Interviewer: The target is a thioesterase domain-containing protein from Lachnospiraceae: MSKQKLEENRDLIVNNRFALHNHVVLTDLEEESAEGYLDVEDDVTNAYGMVHGGAFYALADVIAGMTARGSGHAYVTQTADLHYLASTAEKRIYGHSYVLRRGSKTAVIAAEVTDSKGKKLFLATFTFYCVDGRVAVKREENKRADS

The starting design is a 74-residue minibinder: SAEELLKDPAMSIELEQLARRVIPMGRERGKGKALPKMSTDEFRALARDFGKRIGLSDPDKIEAIVIFLKRITQ

Here is the predicted structure of the unmutated complex.
């Protein structure tokens, strides 16, 4: 289950310089979901000492990108819609991403960031664009998709 | 045992991410030759911090984490 996807992607996960720079740690990877956290250090806080808005995005984008790769294809971020709901004084924030819809060229991925008690701090919806061909989609889910 | 803990990809991959965050990134700069500044005591500090976060304080398991961290950074 999660152990297989993590091991298959070990090098991609541990060599993600952007994630390392922003203190993002990936902890679980499944075919259609991912989990991770971000350690809140001084270099990811804003002028008020709270978690920087960019840090929320960094965590969400990293885990959502790994969720998109569950198809076995390469993706780039095409669009993102972001909602900053609250901040936290905690020293770690937690992310969970999951597939909303996978098409032949695009994947729509949701990401939620919470505190340790599950309070929602940030929500995002990403559209990722497949850059290495076309993704096979299930027949029933693809009845009206022409891509 | 401590060795069995580190066979779990979830544990070893999390540890590797944490180690690479504190060790200078450059494809070859993280190999022990380029990082003489990371002492055994510094590896122990990292291992204890990780253990604290997951509720692990057994000295034998902490030392196994130290050995693992040294191995993946050489």

How does it sit?

Designer: Mainly on its second helix. Binder Pro9, Ser12, Ile13 and Glu16 face the target's helical stretch from Lys3 to Val14, while Glu14 and Gln17 reach the target strands carrying Val25, Leu26 and Tyr37. Binder Arg20 meets target Asn15, and Arg21 pairs with target Asp39, as does Arg53 from the fourth helix. All structures and outcomes here are computed, not measured. Each variant is compared with the parent, the best design so far.

Interviewer: Arg53 lies near target Arg92 as well as Asp39. If I drop Arg53→Glu from the panel, do I miss a better binder?

Designer: No, predicted binding declines sharply, and no reliable pose emerges. Glutamate probably turns the attraction to target Asp39 into repulsion.

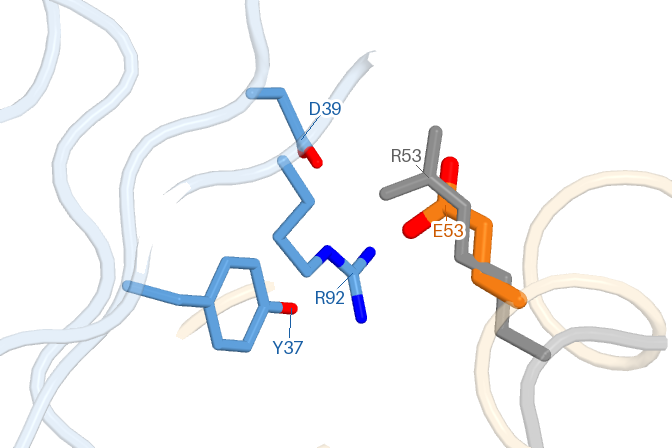
Arg53→Glu overlaid on the parent's pose near target Tyr37, Asp39 and Arg92, with the old side chain gray, the new one orange and target residues blue. Here and below, any dashes link polar atoms that lie close in one sampled model; a bond that most other predictions lack is treated as absent in the text.

Interviewer: Binder Glu28 and Lys31 have no steady target contacts. Is Glu28→Asp with Lys31→Glu a gain or a loss?

Designer: Seemingly a wash in the predictions. Neither new residue engages the target, though binder Asp8 gains a salt bridge to target Lys3.

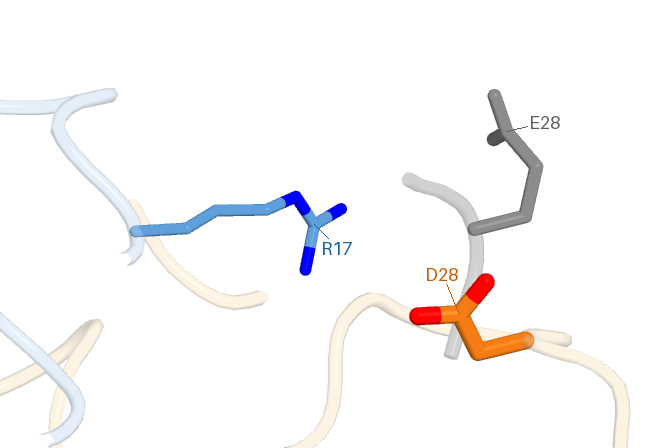
Glu28→Asp near target Arg17, with the parent overlaid on the variant's pose.

Interviewer: Arg21 rests against target His23 and pairs with Asp39. Is binding gained or reduced with Arg21→Tyr?

Designer: Neither; it is predicted to be about the same. Tyrosine hydrogen-bonds to target His23 and Glu41, perhaps compensating for the lost salt bridge. We keep arginine.

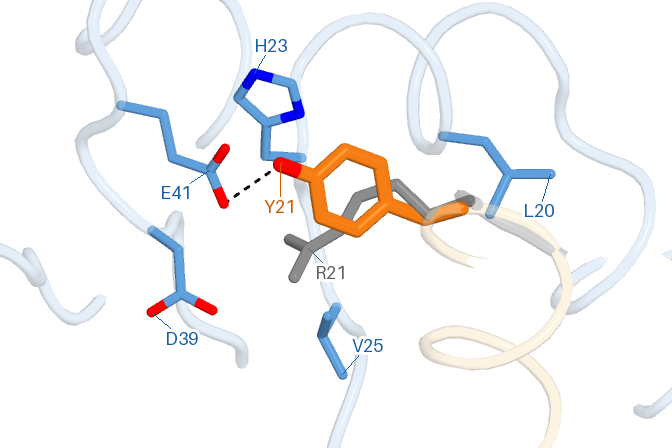
Arg21→Tyr among target Leu20, His23, Val25, Asp39 and Glu41.

Interviewer: Binder Ile13 nestles against target Leu6, Arg10 and Ile13. Would you expect Ile13→Ala to loosen the hold?

Designer: Yes, the modelled hold loosens greatly, with no dependable placement. A lone methyl group probably leaves this hydrophobic patch unfilled.

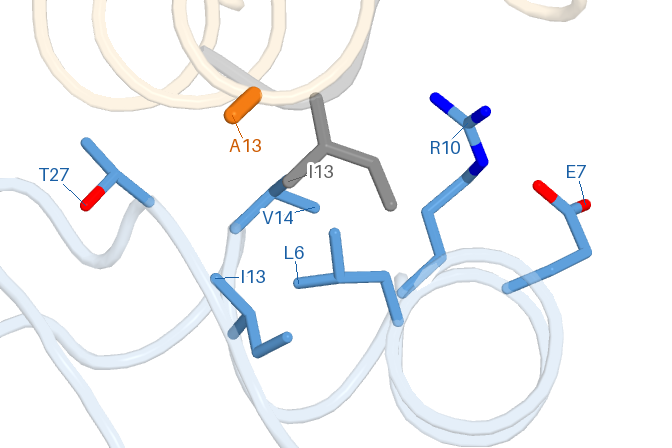
Ile13→Ala overlaid on the parent's pose beside target Leu6, Arg10 and Ile13.

Interviewer: Gln17 touches target Ile13, Val14, Val25 and Leu26, and hydrogen-bonds to the Leu26 backbone. Does Gln17→Asn strengthen binding?

Designer: No, predicted binding gets much weaker and the pose is uncertain. Asparagine keeps the amide but is one carbon shorter, so it probably cannot reach that backbone.

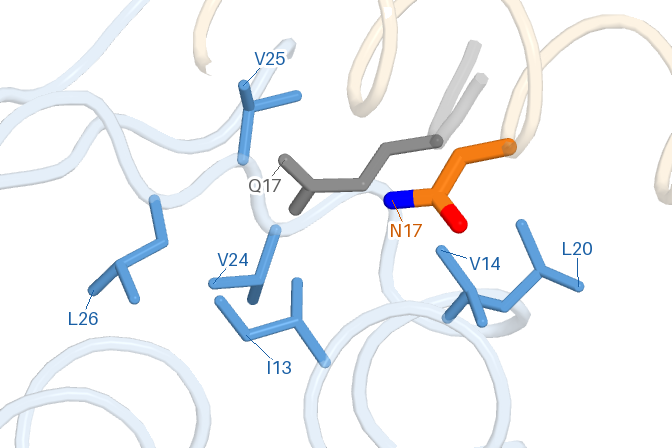
Gln17→Asn among target Ile13, Val14, Val25 and Leu26.

Interviewer: Would skipping Gln17→Arg, at that same site, mean missing a better binder?

Designer: No, computed binding falls steeply, again without a trustworthy pose. Arginine has reach, but brings bulk and charge into largely nonpolar surroundings. The site seems to need both glutamine's length and its neutral amide.

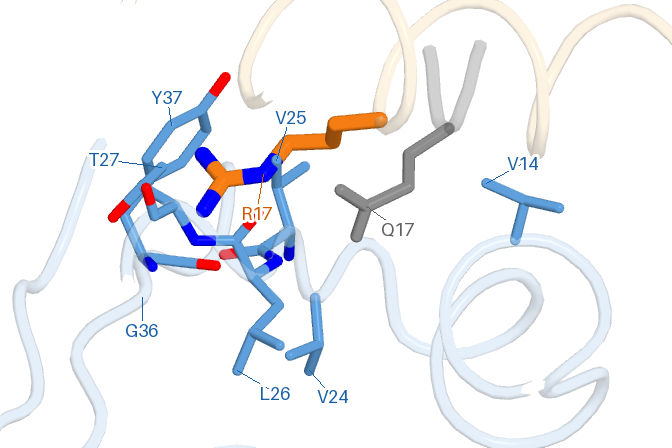
Gln17→Arg overlaid on the parent's pose near target Val14, Val25, Leu26 and Tyr37.

Interviewer: Pro9 lies against target Lys3 and Glu7. Do you see Pro9→Thr as a gain or a loss?

Designer: A large predicted gain, and this becomes the parent. Threonine touches the same residues. Elsewhere, binder Arg21 hydrogen-bonds to target His23, and Arg53 adds a salt bridge to target Glu41 and a backbone hydrogen bond with Arg92, while some packing on target Val25 and Asp39 is lost. Replacing rigid proline may let the helix settle differently, though the local contacts don't explain the gain.

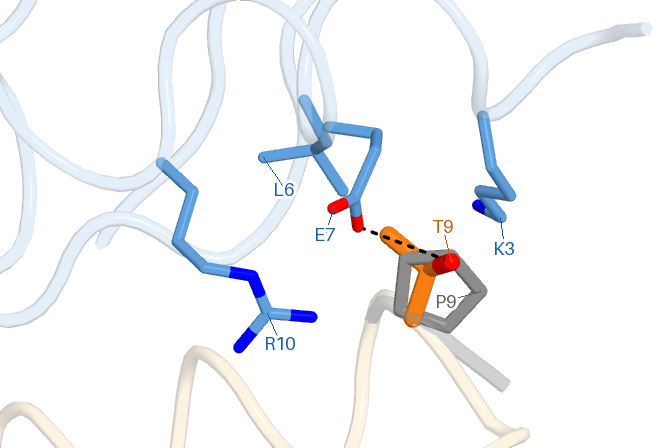
Pro9→Thr beside target Lys3, Leu6, Glu7 and Arg10.

Interviewer: Glu14 hydrogen-bonds to target Tyr37, while Arg20 leans on target Val14 and hydrogen-bonds to Asn15. Is binding gained or reduced with Glu14→Lys plus Arg20→Leu?

Designer: Greatly reduced in the prediction, with no settled pose. Lysine cannot accept a hydrogen bond from tyrosine, and leucine's side chain forms none. Either change could be responsible.

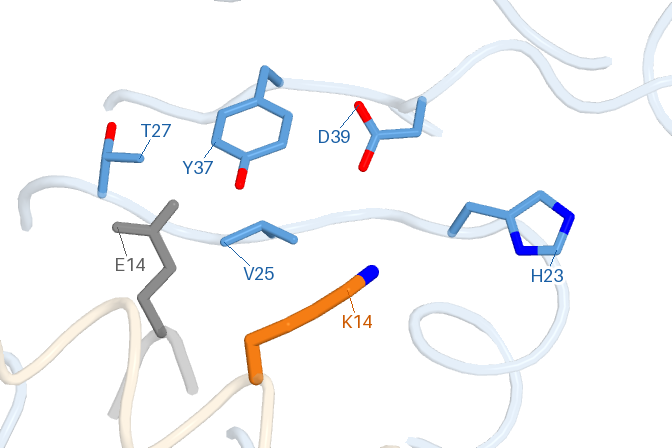
Glu14→Lys near target Val25, Thr27 and Tyr37.

Interviewer: Ala10 touches target Lys3. Would Ala10→Gln loosen the hold?

Designer: No, the modelled hold is essentially unchanged. Glutamine additionally reaches target Leu6 and hydrogen-bonds to the Thr27 backbone. Ordering a flexible side chain may cost what those contacts earn, so alanine stays.

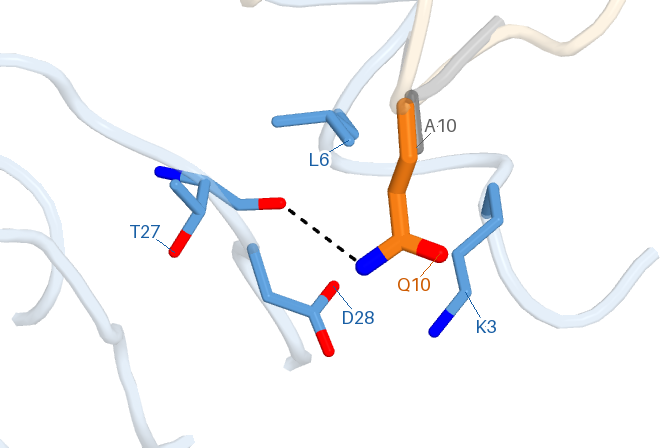
Ala10→Gln near target Lys3, Leu6 and Thr27.

Interviewer: In this parent, Glu28 pairs with target Arg17, and Arg53 with target Asp39 and Glu41. Does Glu28→Gln with Arg53→Lys strengthen binding?

Designer: No, predicted binding stays about level, and the parent stands. Gln28 loses its partner, but Lys53 retains both salt bridges and the backbone bond with target Arg92. Positive charge seems to matter more at 53 than arginine's shape.

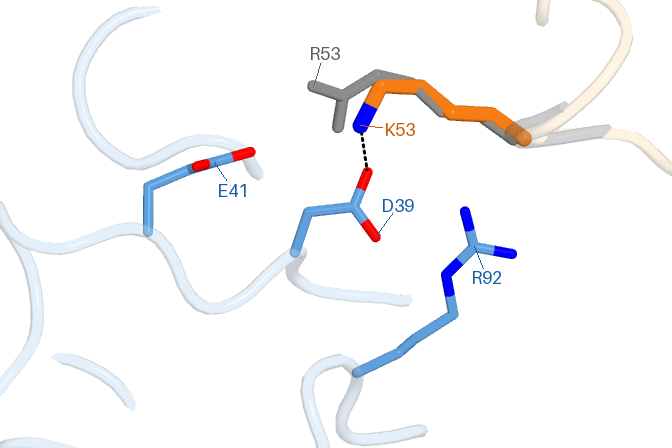
Arg53→Lys beside target Asp39, Glu41 and Arg92.

Interviewer: Leu18 only grazes target Val25, Tyr37 and Asp39. Would I miss a better binder by dropping Leu18→Val?

Designer: Yes, keep it; it is predicted to bind better and becomes the parent. Valine just brushes target Tyr37, but binder Glu14 regains its packing on target Val25, Arg21 regains its packing on Asp39, and Ser12 adds a backbone hydrogen bond with target Arg10. Arg21 loses its bond to target His23, and Arg53 its links to Asp39 and Arg92. The smaller side chain may give its neighbours room to settle.

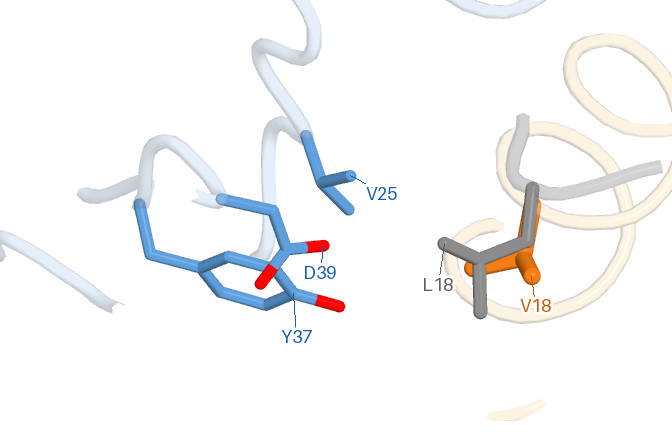
Leu18→Val near target Val25, Tyr37 and Asp39.

Interviewer: Ser12 now hydrogen-bonds to target Arg10 through both side chain and backbone. Is Ser12→Ala a gain or a loss?

Designer: Seemingly a heavy loss, with no convincing predicted pose. Alanine removes only the hydroxyl, which suggests that this group helps anchor the helix on target Arg10.

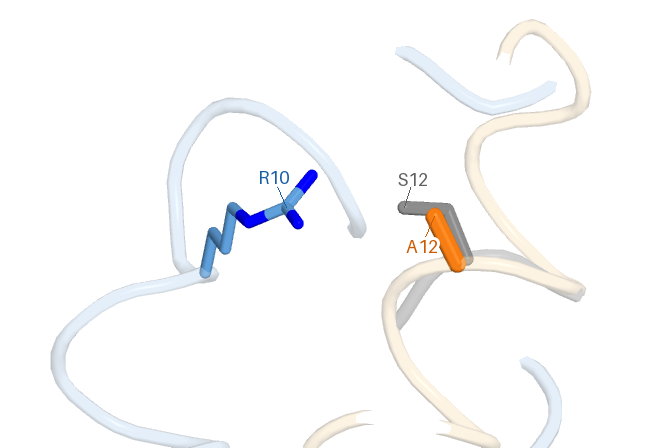
Ser12→Ala beside target Arg10.

Interviewer: Arg20 contacts target Val14, Asn15 and Leu20, and Ile54 rests on target Asp39. Is binding gained or reduced with Arg20→Lys plus Ile54→Met?

Designer: Reduced, by the prediction. Lys20 keeps the contacts with target Asn15 and Leu20, but trades packing on Val14 for a bond to its backbone. Met54 touches target Asp39 and Glu41, and binder Ser12 loses its backbone bond. These contacts don't single out a cause.

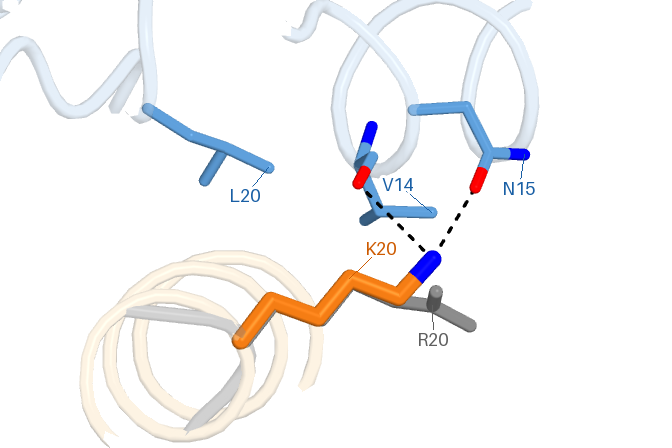
Arg20→Lys near target Val14, Asn15 and Leu20.

Interviewer: Thr9 sits against target Lys3 in this parent. Would you expect Thr9→Arg to loosen the hold?

Designer: Yes, considerably, and the computed pose becomes unreliable. A long, positive side chain probably fits poorly beside that lysine, where compact, neutral threonine is comfortable.

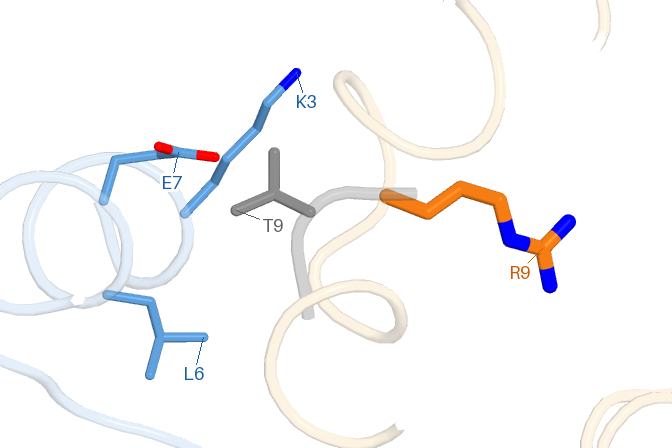
Thr9→Arg near target Lys3, Leu6 and Glu7.

Interviewer: Binder Ile13 now packs against target Leu6 and Arg10, and Arg53 pairs with target Glu41. Does Ile13→Val with Arg53→Asp strengthen binding?

Designer: No, predicted binding is far weaker. Valine touches target Leu6, Glu7, Arg10 and Ile13, but Asp53 has no steady partner. Binder Thr9 leaves target Lys3, and Ser12 loses its bonds to target Arg10, although Met11 gains a backbone bond there. The result echoes both the earlier acid at 53 and the smaller residue at 13, so either may contribute.

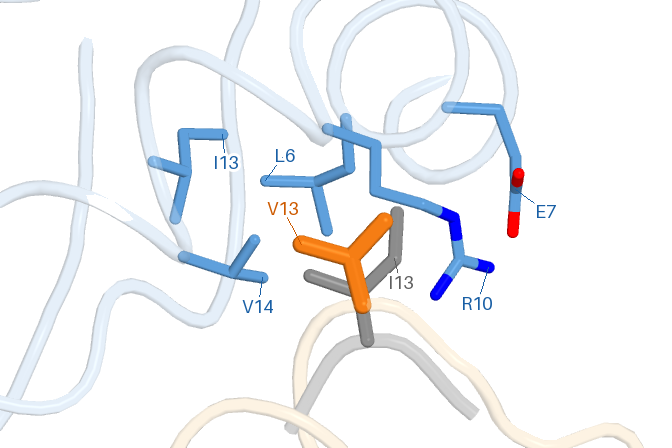
Ile13→Val among target Leu6, Glu7, Arg10, Ile13 and Val14.

Interviewer: Ile54 leans on target Asp39. If I leave out Ile54→Phe, do I miss a better binder?

Designer: No, modelled binding declines sharply. Phenylalanine makes no lasting target contact, and Ser12 loses its backbone bond with target Arg10. The ring may be too bulky to sit where isoleucine does.

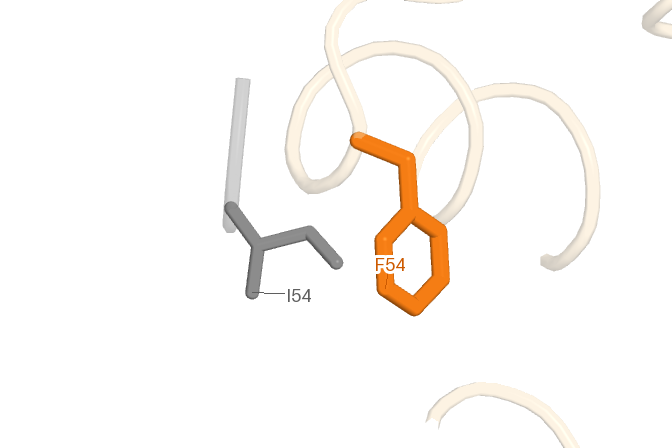
Ile54→Phe, with the parent overlaid on the variant's pose and no target residue close enough to draw.

Interviewer: Pro24 has no steady target contact, and Phe68 just skims target Arg10. Is Pro24→Ile with Phe68→Leu a gain or a loss?

Designer: A predicted gain, and both substitutions enter the parent. Ile24 packs against target Leu20 and His21, Leu68 has no steady contact, and Ser12 gives up its backbone bond. Extending the hydrophobic face and removing a proline from the helix could both help, but neither substitution appears alone, so the credit stays with the pair.

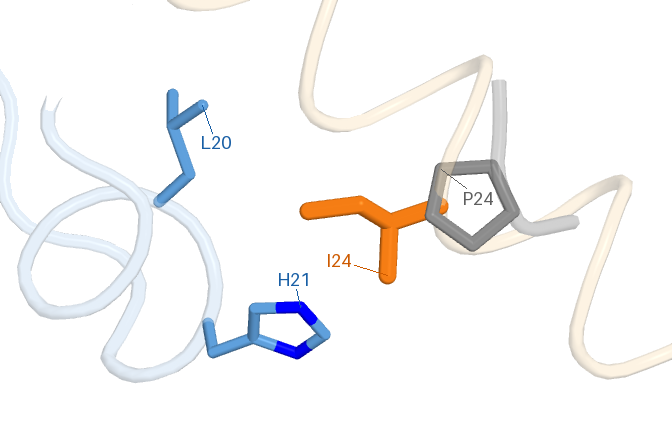
Pro24→Ile beside target Leu20 and His21.

Interviewer: Lys31, in the third helix, makes no lasting contact. Is binding gained or reduced with Lys31→Leu?

Designer: Neither; the prediction hardly moves, so lysine stays. Leucine doesn't engage the target either, which probably explains the indifference, though binder Arg27 comes near the like-charged target Arg17.

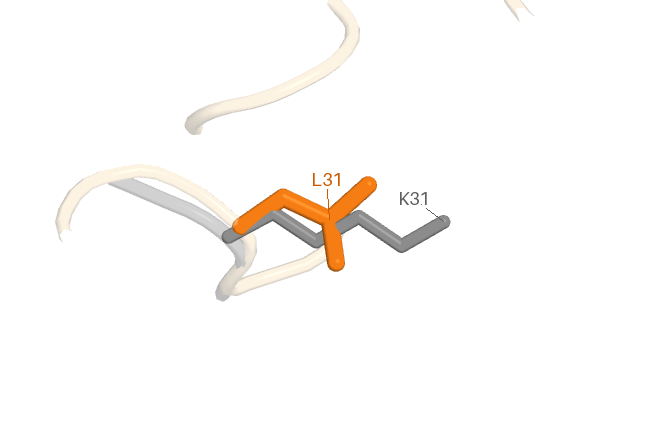
Lys31→Leu, with no target residue close enough to draw.

Interviewer: Binder Ile13 rests on target Leu6 and Arg10, while Glu14 touches target Val25 and Thr27 and hydrogen-bonds to Tyr37. Would Ile13→Leu with Glu14→Gln loosen the hold?

Designer: Yes, the predicted hold is much looser, with no credible pose. Leucine branches differently, and neutral glutamine is a weaker hydrogen-bond acceptor than glutamate. Either might upset a close fit.

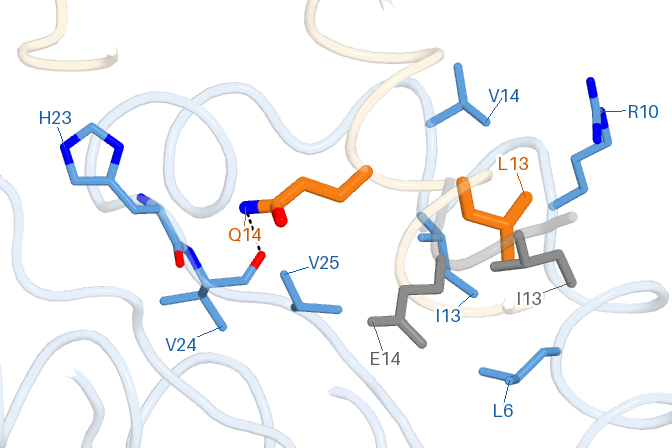
Ile13→Leu and Glu14→Gln near target Leu6, Arg10, Ile13 and Val25.

Interviewer: Which design comes out best overall?

Designer: The one carrying Pro9→Thr, Leu18→Val, Pro24→Ile and Phe68→Leu. It is predicted to bind far better than the start, with a confidently modelled interface. Its sequence is: SAEELLKDTAMSIELEQVARRVIIMGRERGKGKALPKMSTDEFRALARDFGKRIGLSDPDKIEAIVILLKRITQ

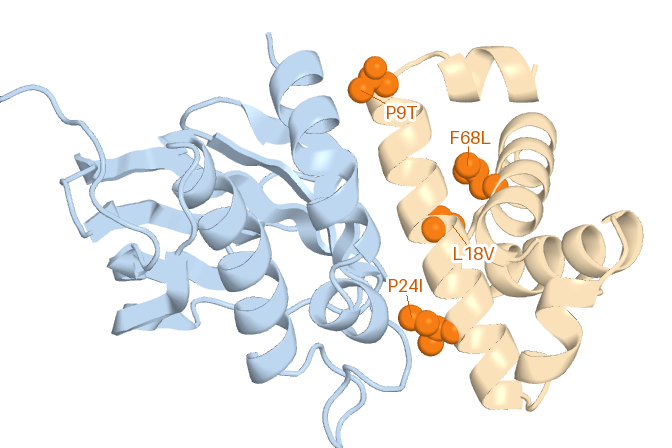
The final complex, with the target pale blue, the binder pale orange and side chains that differ from the start as orange spheres.

Interviewer: What does this target want from a binder?

Designer: The predictions favor a helix with a closely fitted centre: Ser12 offering its hydroxyl to target Arg10, Ile13 covering target Leu6 and Arg10, and Gln17 reaching the backbone of target Leu26. Around these, the best design keeps Glu14 on target Tyr37, Glu16 paired with target Arg10, and Arg20 on target Asn15, though none of those three is varied alone.

They also favor compact threonine at 9, valine at 18, and Ile24 against target Leu20 and His21, accompanied by Leu68. Facing target Asp39 and Glu41, they favor a positive charge at 53, isoleucine at 54, and arginine or tyrosine at 21. Binder positions 10, 28 and 31 look tolerant.

They argue against acids at 53, arginine at 9 or 17, an aromatic ring at 54, and trimming the side chains at 12, 13 or 17.